Scientist: The target is the group I truncated hemoglobin from uncultured Roseobacter sp.

Target sequence: MSSTFQKYGGFGAVSRVVLSFYEKVLDSDIVGHHFDGVDMPPLMDHQTKFVSALMGGPHAMTDDRLAHVHHALEITVAEFEEIVGLLSEAMREHGMAEADIRQVARDFEARRGFILRPGVQ

Starting nanobody sequence: QVQLVETGGGLVQPGGSLRLSCAASGFSFGFRAMGWARQVPGKGLEWVSYIDVFGNAEYQDSVKGRFTISRDNAKSTVYLQMNSLKPEDTAVYYCATGGARRFRNLEGLSWGQGTQVTVSS

Structure prediction before any mutation:
Amino acid sequence: MSSTFQKYGGFGAVSRVVLSFYEKVLDSDIVGHHFDGVDMPPLMDHQTKFVSALMGGPHAMTDDRLAHVHHALEITVAEFEEIVGLLSEAMREHGMAEADIRQVARDFEARRGFILRPGVQ
Amino acid sequence: QVQLVETGGGLVQPGGSLRLSCAASGFSFGFRAMGWARQVPGKGLEWVSYIDVFGNAEYQDSVKGRFTISRDNAKSTVYLQMNSLKPEDTAVYYCATGGARRFRNLEGLSWGQGTQVTVSS
């Protein structure tokens, strides 16, 4: 009955994963430029809630609400694959099992349009 | 853009102490690792210490136990407390920011202009 979210320690644990993820994204030679000038603290809060939902957390945003708040990055397939890899690396560094990492990564890929830059409303 | 301004350098006798400060602006401070490297006269640039986004610190063997790095995210400032200074600590000290992994080889970091530390009787 336990979700991946509950298994790994809820919002506090997810927040740490997301912080590690964005440190890697900002440092990436491949995708970091997409985040130049972005106000990161609000983005992190929103992404913590989003990743929590992918892990089966108690809150889920509808796809419509997520699209309204965010816009898709204009990125290549290779850039998106870099982003997914960095998220997986962050989850691994924080002790998540490989099977759980792959599940979250697949769910993340299914929602490509939610890799955040501040968007047009 | 990224700006790093070091202060606190100067002349001190062996056994003395100095505290370096580095004020940062132009980036999301809490999402980047911070650290120090030094240029010792007649030698190449070498890493001294860095502190990751979680506050975990790493130190070069030659300064371990004598130097302490800390960060204050609210003030966007990193500090290096240098105790028990030796003549071989004489160098220009540079503040740097980037991904934590970058501090081991000093590639891909953004740098301040440096501050002189001279340990001499």

Colleague: All structures and outcomes here are computed predictions, not measurements.

Scientist: The first step combines p.Phe54His and p.Gly99Asp in the binder. What happens?

Colleague: Phe54, in CDR2, rests against target Arg16, Leu19, Ser20 and His94, while Gly99, in CDR3, hydrogen-bonds through its backbone to target Asp27. The variant ranks far lower than the parent, the best design so far, and has no reliably predicted binding position. Histidine may be too polar, or aspartate may repel the target's Asp27, but this step cannot separate them.

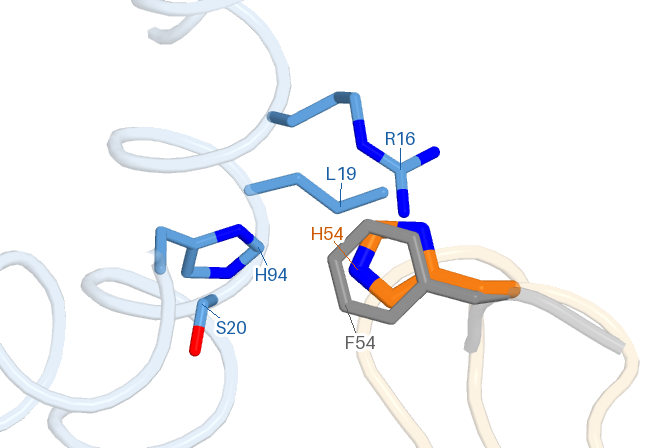
The p.Phe54His change is overlaid on the parent's pose, with the old side chain gray, the new one orange, and target Arg16, Leu19, Ser20 and His94 blue. The close-ups each come from a single predicted structure, whose polar contacts are dashed; the text goes by what most predictions agree on, which may be fewer bonds.

Scientist: Arg101 in CDR3 forms a salt bridge with target Asp27. How does p.Arg101Tyr fare?

Colleague: It underperforms badly in silico, leaving the complex uncertain. Neutral tyrosine cannot replace the charge pair, which probably matters on this acidic patch.

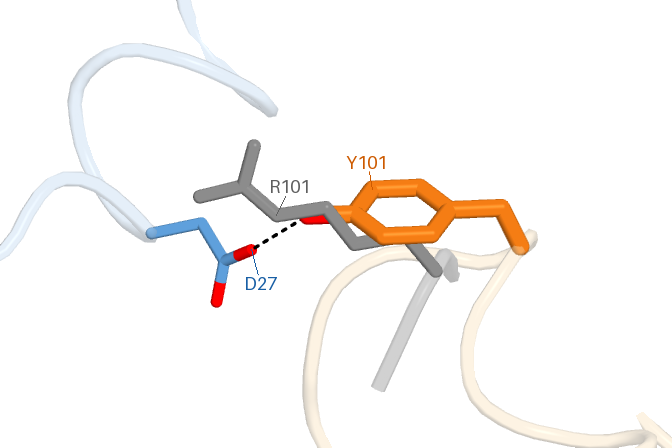
The p.Arg101Tyr change is shown with target Asp27.

Scientist: What about p.Gly98Asn, in the same loop?

Colleague: Gly98 only grazes target Glu23 and Asp27. The variant ranks far lower, with no dependable pose. Such faint contacts don't explain that; perhaps the loop needs glycine's small size or unusual backbone angles.

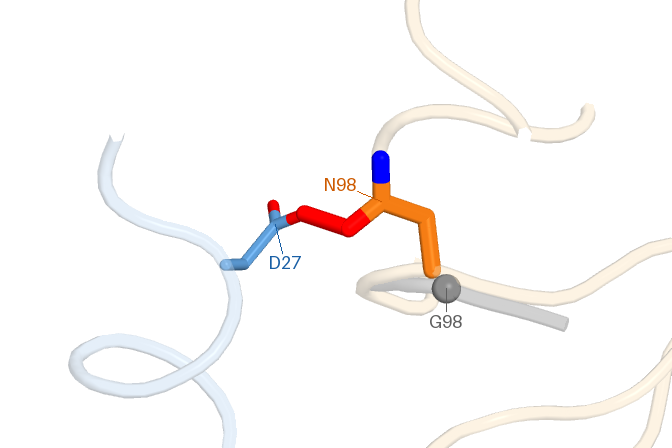
The p.Gly98Asn change appears beside target Asp27.

Scientist: And p.Phe54Tyr, on the CDR2 ring that meets target Arg16, Leu19, Ser20 and His94?

Colleague: That is expected to reduce affinity sharply, and no trustworthy interface emerges. Tyrosine adds only a hydroxyl, so the site may resist extra length or polarity.

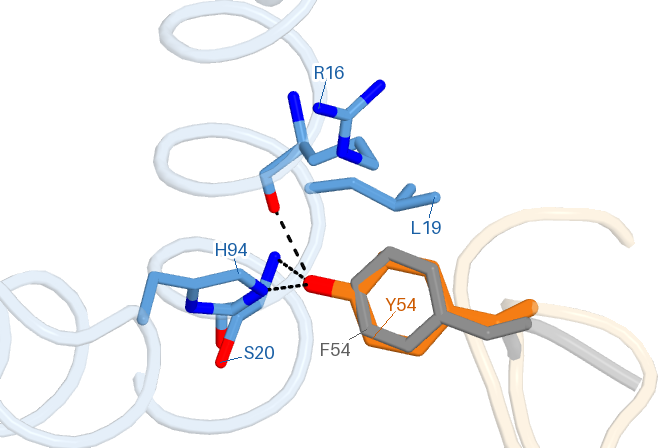
Target Arg16, Leu19, Ser20 and His94 are drawn around p.Phe54Tyr.

Scientist: What does p.Gly98Lys do, where the binder's glycine brushes target Glu23 and Asp27?

Colleague: It ranks far below the parent and cannot be placed with confidence. A positive charge near two acids looks attractive, but any benefit seems outweighed by losing glycine.

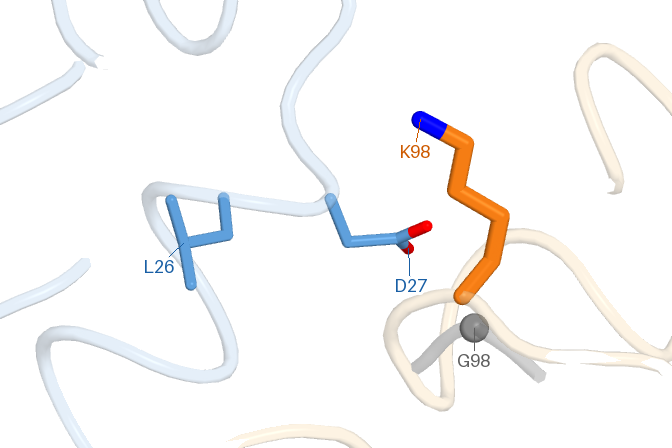
The p.Gly98Lys change is shown with target Leu26 and Asp27.

Scientist: Val53 in CDR2 lies against target Leu19 and Glu23. How does p.Val53Leu compare?

Colleague: It heavily underperforms in silico, with no clear binding arrangement. Both residues are hydrophobic, so shape is the likely issue: leucine reaches farther and branches farther from the backbone.

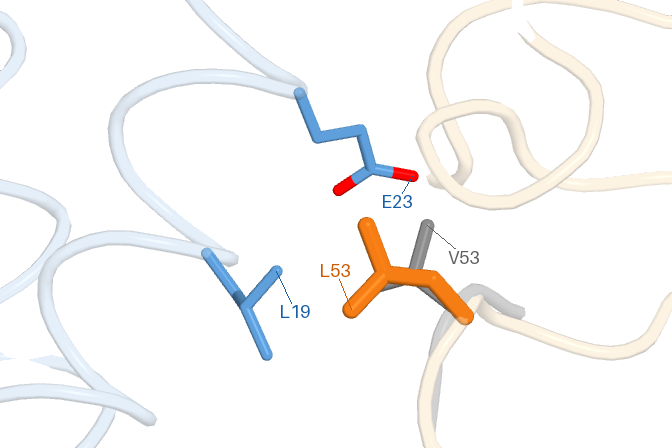
The p.Val53Leu change appears with target Leu19 and Glu23.

Scientist: Next is p.Arg102Thr, in CDR3. What does it replace?

Colleague: Arg102 forms salt bridges with target Asp27 and Asp29, and also leans on Asp27 and hydrogen-bonds to its backbone. Predicted affinity falls steeply with threonine, and the pose is unresolved. A short, neutral side chain presumably cannot span both acids.

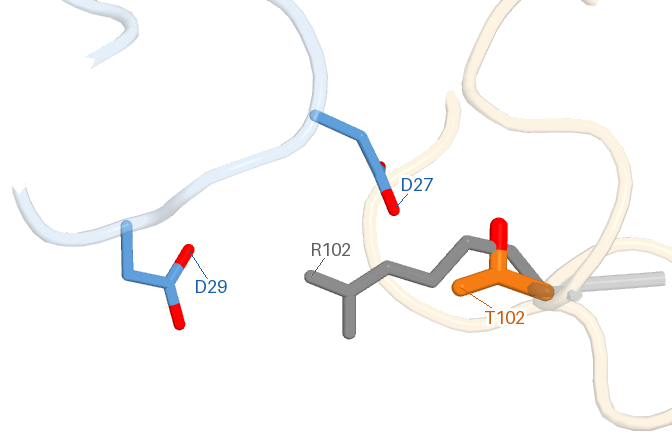
Target Asp27 and Asp29 are drawn beside p.Arg102Thr.

Scientist: How do p.Ser28Leu and p.Phe31Asp do together in CDR1?

Colleague: The binder's Ser28 touches target Met40, and its Phe31 nestles among target Leu19, Tyr22, Leu26, Met40, Pro41 and Met44. The pair ranks far lower, without a credible complex. Placing a charge in that hydrophobic patch is a plausible cause, though neither change is isolated.

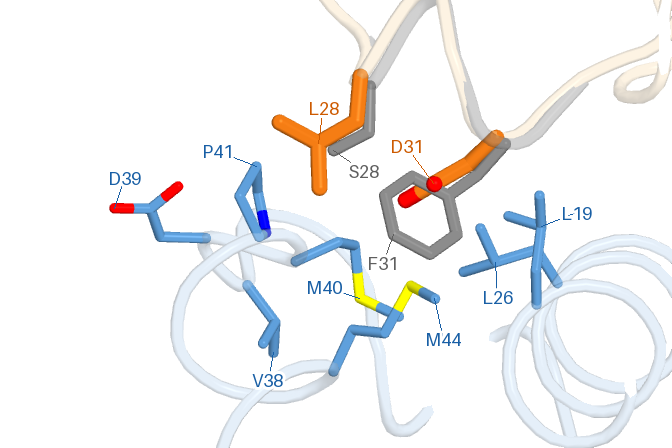
The p.Ser28Leu and p.Phe31Asp changes are overlaid on the parent's pose, with target residues including Leu19, Leu26, Met40 and Met44.

Scientist: Now p.Gly98Lys comes with p.Ala100Tyr. In CDR3, Gly98 skims target Glu23 and Asp27, and Ala100's backbone hydrogen-bonds to that glutamate. What is the result?

Colleague: This variant also greatly underperforms in silico, and its contacts are uncertain. The lysine alone already ranks far lower, so this says little about tyrosine.

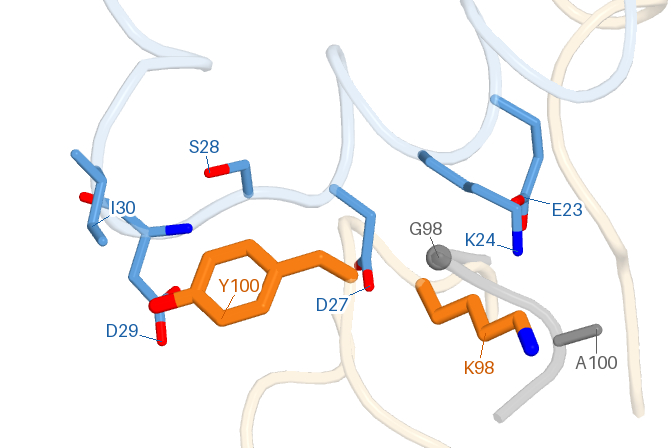
The p.Gly98Lys and p.Ala100Tyr changes are overlaid on the parent's pose, with target residues including Glu23, Lys24, Asp27 and Asp29.

Scientist: And p.Gly98Pro, at that same glancing contact with target Glu23 and Asp27?

Colleague: It ranks far lower, with no settled pose. Proline restricts the backbone, and alongside asparagine and lysine it suggests that the loop depends on glycine's flexibility or compactness.

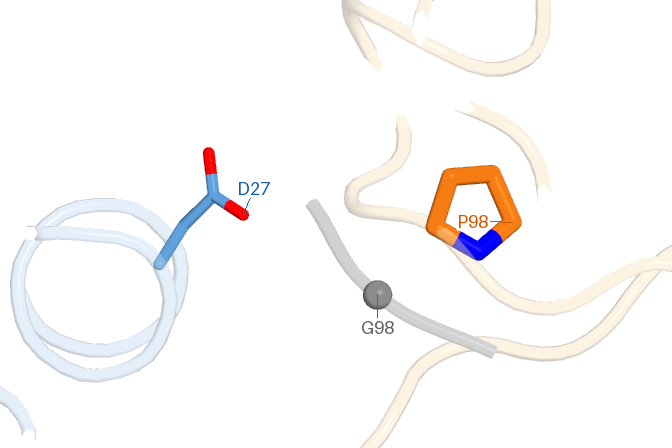
The p.Gly98Pro change is shown with target Asp27.

Scientist: The binder's Gly99 makes a backbone hydrogen bond to target Asp27. What follows from p.Gly99Asn?

Colleague: A large loss of affinity is expected, and the binder's placement is doubtful. Asparagine is neutral, so crowding or altered loop geometry is more likely than charge repulsion.

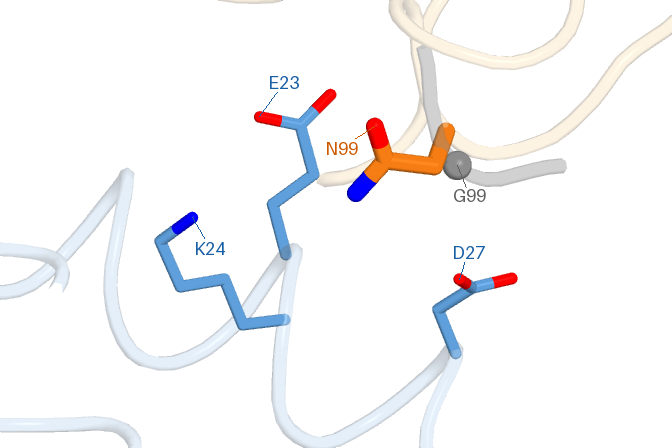
Target Glu23, Lys24 and Asp27 are drawn near p.Gly99Asn.

Scientist: What about p.Ser28Trp, where the CDR1 serine touches target Met40?

Colleague: It outperforms the parent in silico and is carried forward. Trp28 lies across target Asp39, Met40 and Pro41 and hydrogen-bonds to the backbone of target Val38. The indole probably helps by offering both a broad surface and a hydrogen-bond donor.

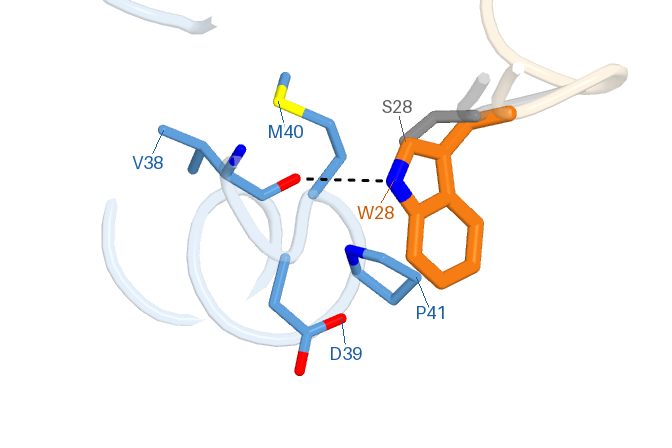
The p.Ser28Trp change appears with target Val38, Asp39, Met40 and Pro41.

Scientist: On this new parent, how does p.Gly99Pro fare, given the glycine's backbone bond to target Asp27?

Colleague: It ranks far lower, and no convincing complex is predicted. Proline lacks a backbone NH and stiffens the loop, but since asparagine also underperforms, glycine itself is probably what matters.

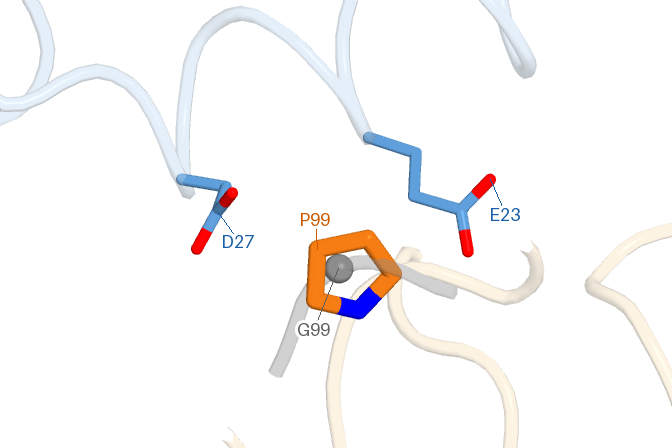
The p.Gly99Pro change is shown with target Glu23 and Asp27.

Scientist: The next step pairs p.Trp28Thr with p.Phe31Val. What happens to CDR1?

Colleague: In the parent, Trp28 engages target Val38 through Pro41, and Phe31 covers the patch around target Leu19 and Met44. The variant ranks lower, so the parent stays. Thr28 reaches only target Met40, while Val31 keeps target Leu19, Leu26 and Met44 but loses Tyr22, Met40 and Pro41. Reduced coverage and the missing hydrogen bond probably contribute, though each change's share is unknown.

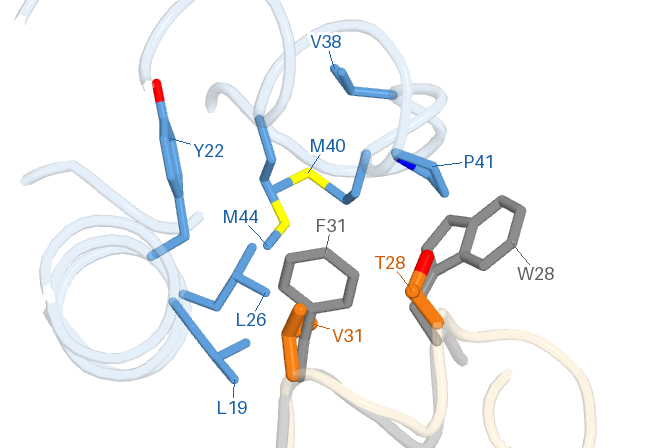
The p.Trp28Thr and p.Phe31Val changes appear with target Leu19, Tyr22, Leu26, Val38, Met40, Pro41 and Met44.

Scientist: And p.Phe54Leu, replacing the CDR2 ring against target Arg16, Leu19, Ser20 and His94?

Colleague: This is expected to enhance affinity, and it joins Trp28 in the parent. Leu54 retains target Arg16, Leu19 and His94 but no longer meets Ser20. The contacts alone don't explain the gain; a smaller nonpolar side chain may fit more comfortably, which would agree with the tyrosine result.

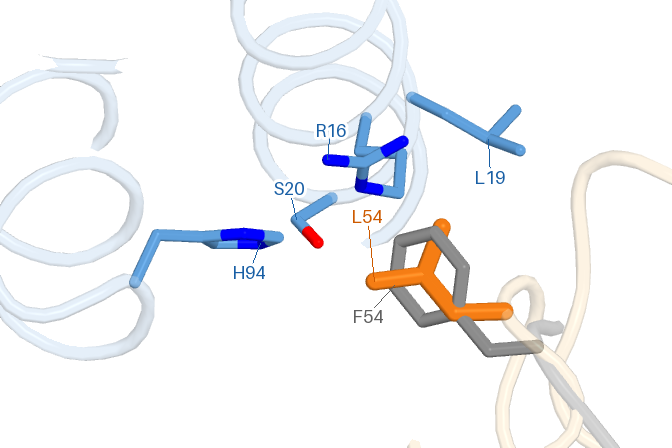
Target Arg16, Leu19, Ser20 and His94 are drawn around p.Phe54Leu.

Scientist: What about p.Gly98Ile with p.Arg102Tyr? The binder's Gly98 now just brushes target Asp27, while its Arg102 pairs with target Asp27 and Asp29.

Colleague: The combination underperforms by a wide margin in silico, with no reliable interface. Losing either the glycine or the salt bridges could suffice, judging from earlier single changes at these positions.

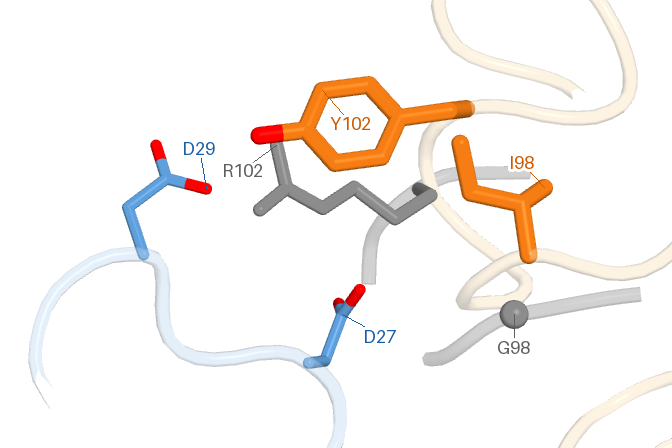
The p.Gly98Ile and p.Arg102Tyr changes are shown with target Asp27 and Asp29.

Scientist: How about p.Ala100Ser with p.Glu107Gly? In CDR3, Ala100 bonds through its backbone to target Glu23, and Glu107 has no lasting contact with the target.

Colleague: The variant ranks higher, and both changes enter the parent. Ser100 keeps the backbone bond and adds a side-chain hydrogen bond to target Glu23, which also gains a bond from the backbone of binder Val53. Gly107 still makes no consistent contact. The extra bonds may explain the gain, but removing a negative charge could also suit this acidic site, so neither change gets sole credit.

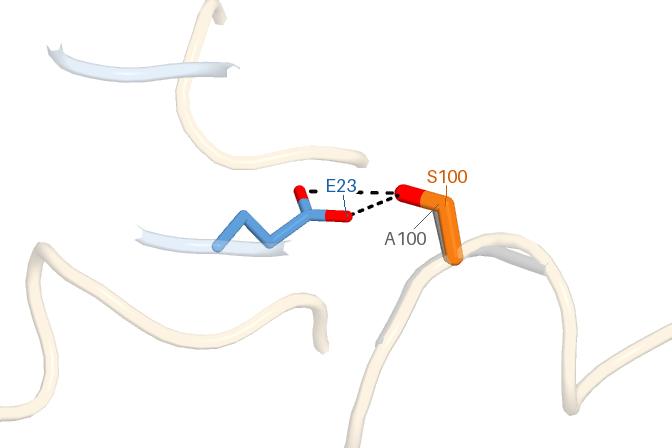
The p.Ala100Ser change appears beside target Glu23.

Scientist: The binder's Val53 now has that backbone bond as well as its contacts with target Leu19 and Glu23. What does p.Val53Leu do here?

Colleague: It ranks far below the parent, again without a dependable pose, and valine stays. The same result in two backgrounds suggests a tight constraint on shape.

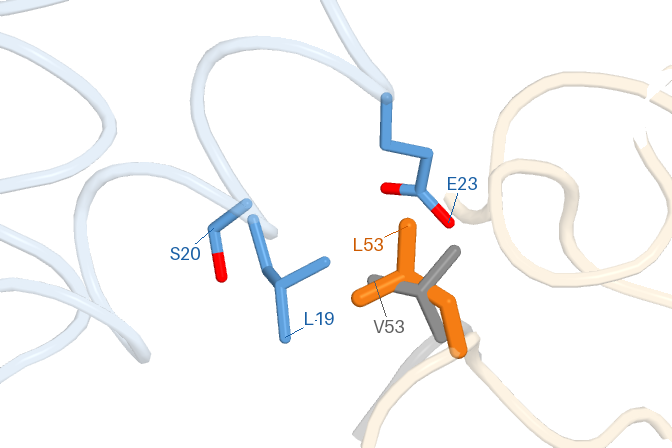
The p.Val53Leu change is shown with target Leu19, Ser20 and Glu23.

Scientist: Which design is best overall?

Colleague: The one carrying p.Ser28Trp, p.Phe54Leu, p.Ala100Ser and p.Glu107Gly. It ranks far higher than the start, and its interface is predicted with confidence.

Final sequence: QVQLVETGGGLVQPGGSLRLSCAASGFWFGFRAMGWARQVPGKGLEWVSYIDVLGNAEYQDSVKGRFTISRDNAKSTVYLQMNSLKPEDTAVYYCATGGSRRFRNLGGLSWGQGTQVTVSS

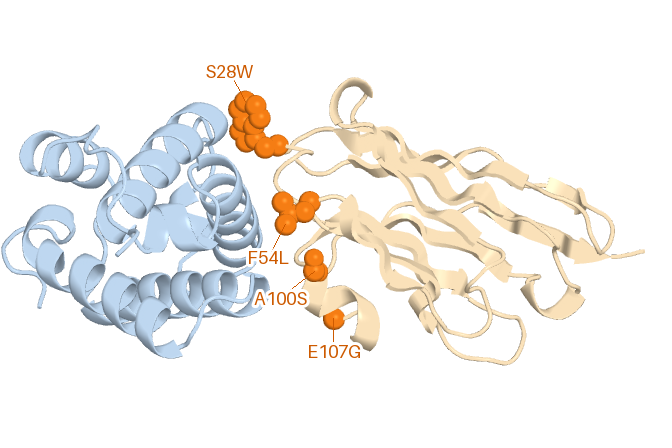
The whole final complex shows the target in pale blue and the binder in pale orange, with side chains that differ from the start as orange spheres.

Scientist: So what does this target want from a binder?

Colleague: The predictions favor well-fitted hydrophobic side chains in CDR1 and CDR2. Binder Trp28 covers target Asp39 through Pro41 and bonds to the target's Val38 backbone, while binder Phe31 sits against target Leu19, Met40, Pro41 and Met44. CDR2 does best with the more compact Val53 and Leu54 beside target Leu19.

For the target's acidic Glu23, Asp27 and Asp29, they favor hydrogen-bond donors and positive charge in CDR3. Arg101 and Arg102 supply salt bridges, and Gly98 and Gly99 probably permit the loop's shape. Ser100 bonds to target Glu23, though its benefit is seen only together with Gly107.

In the binder, they disfavor replacing Gly98, Gly99 or either of those arginines, lengthening position 53, placing tyrosine at 54, or shrinking the aromatics at 28 and 31 together. A charge at 31 also looks risky, although that evidence comes from a paired change.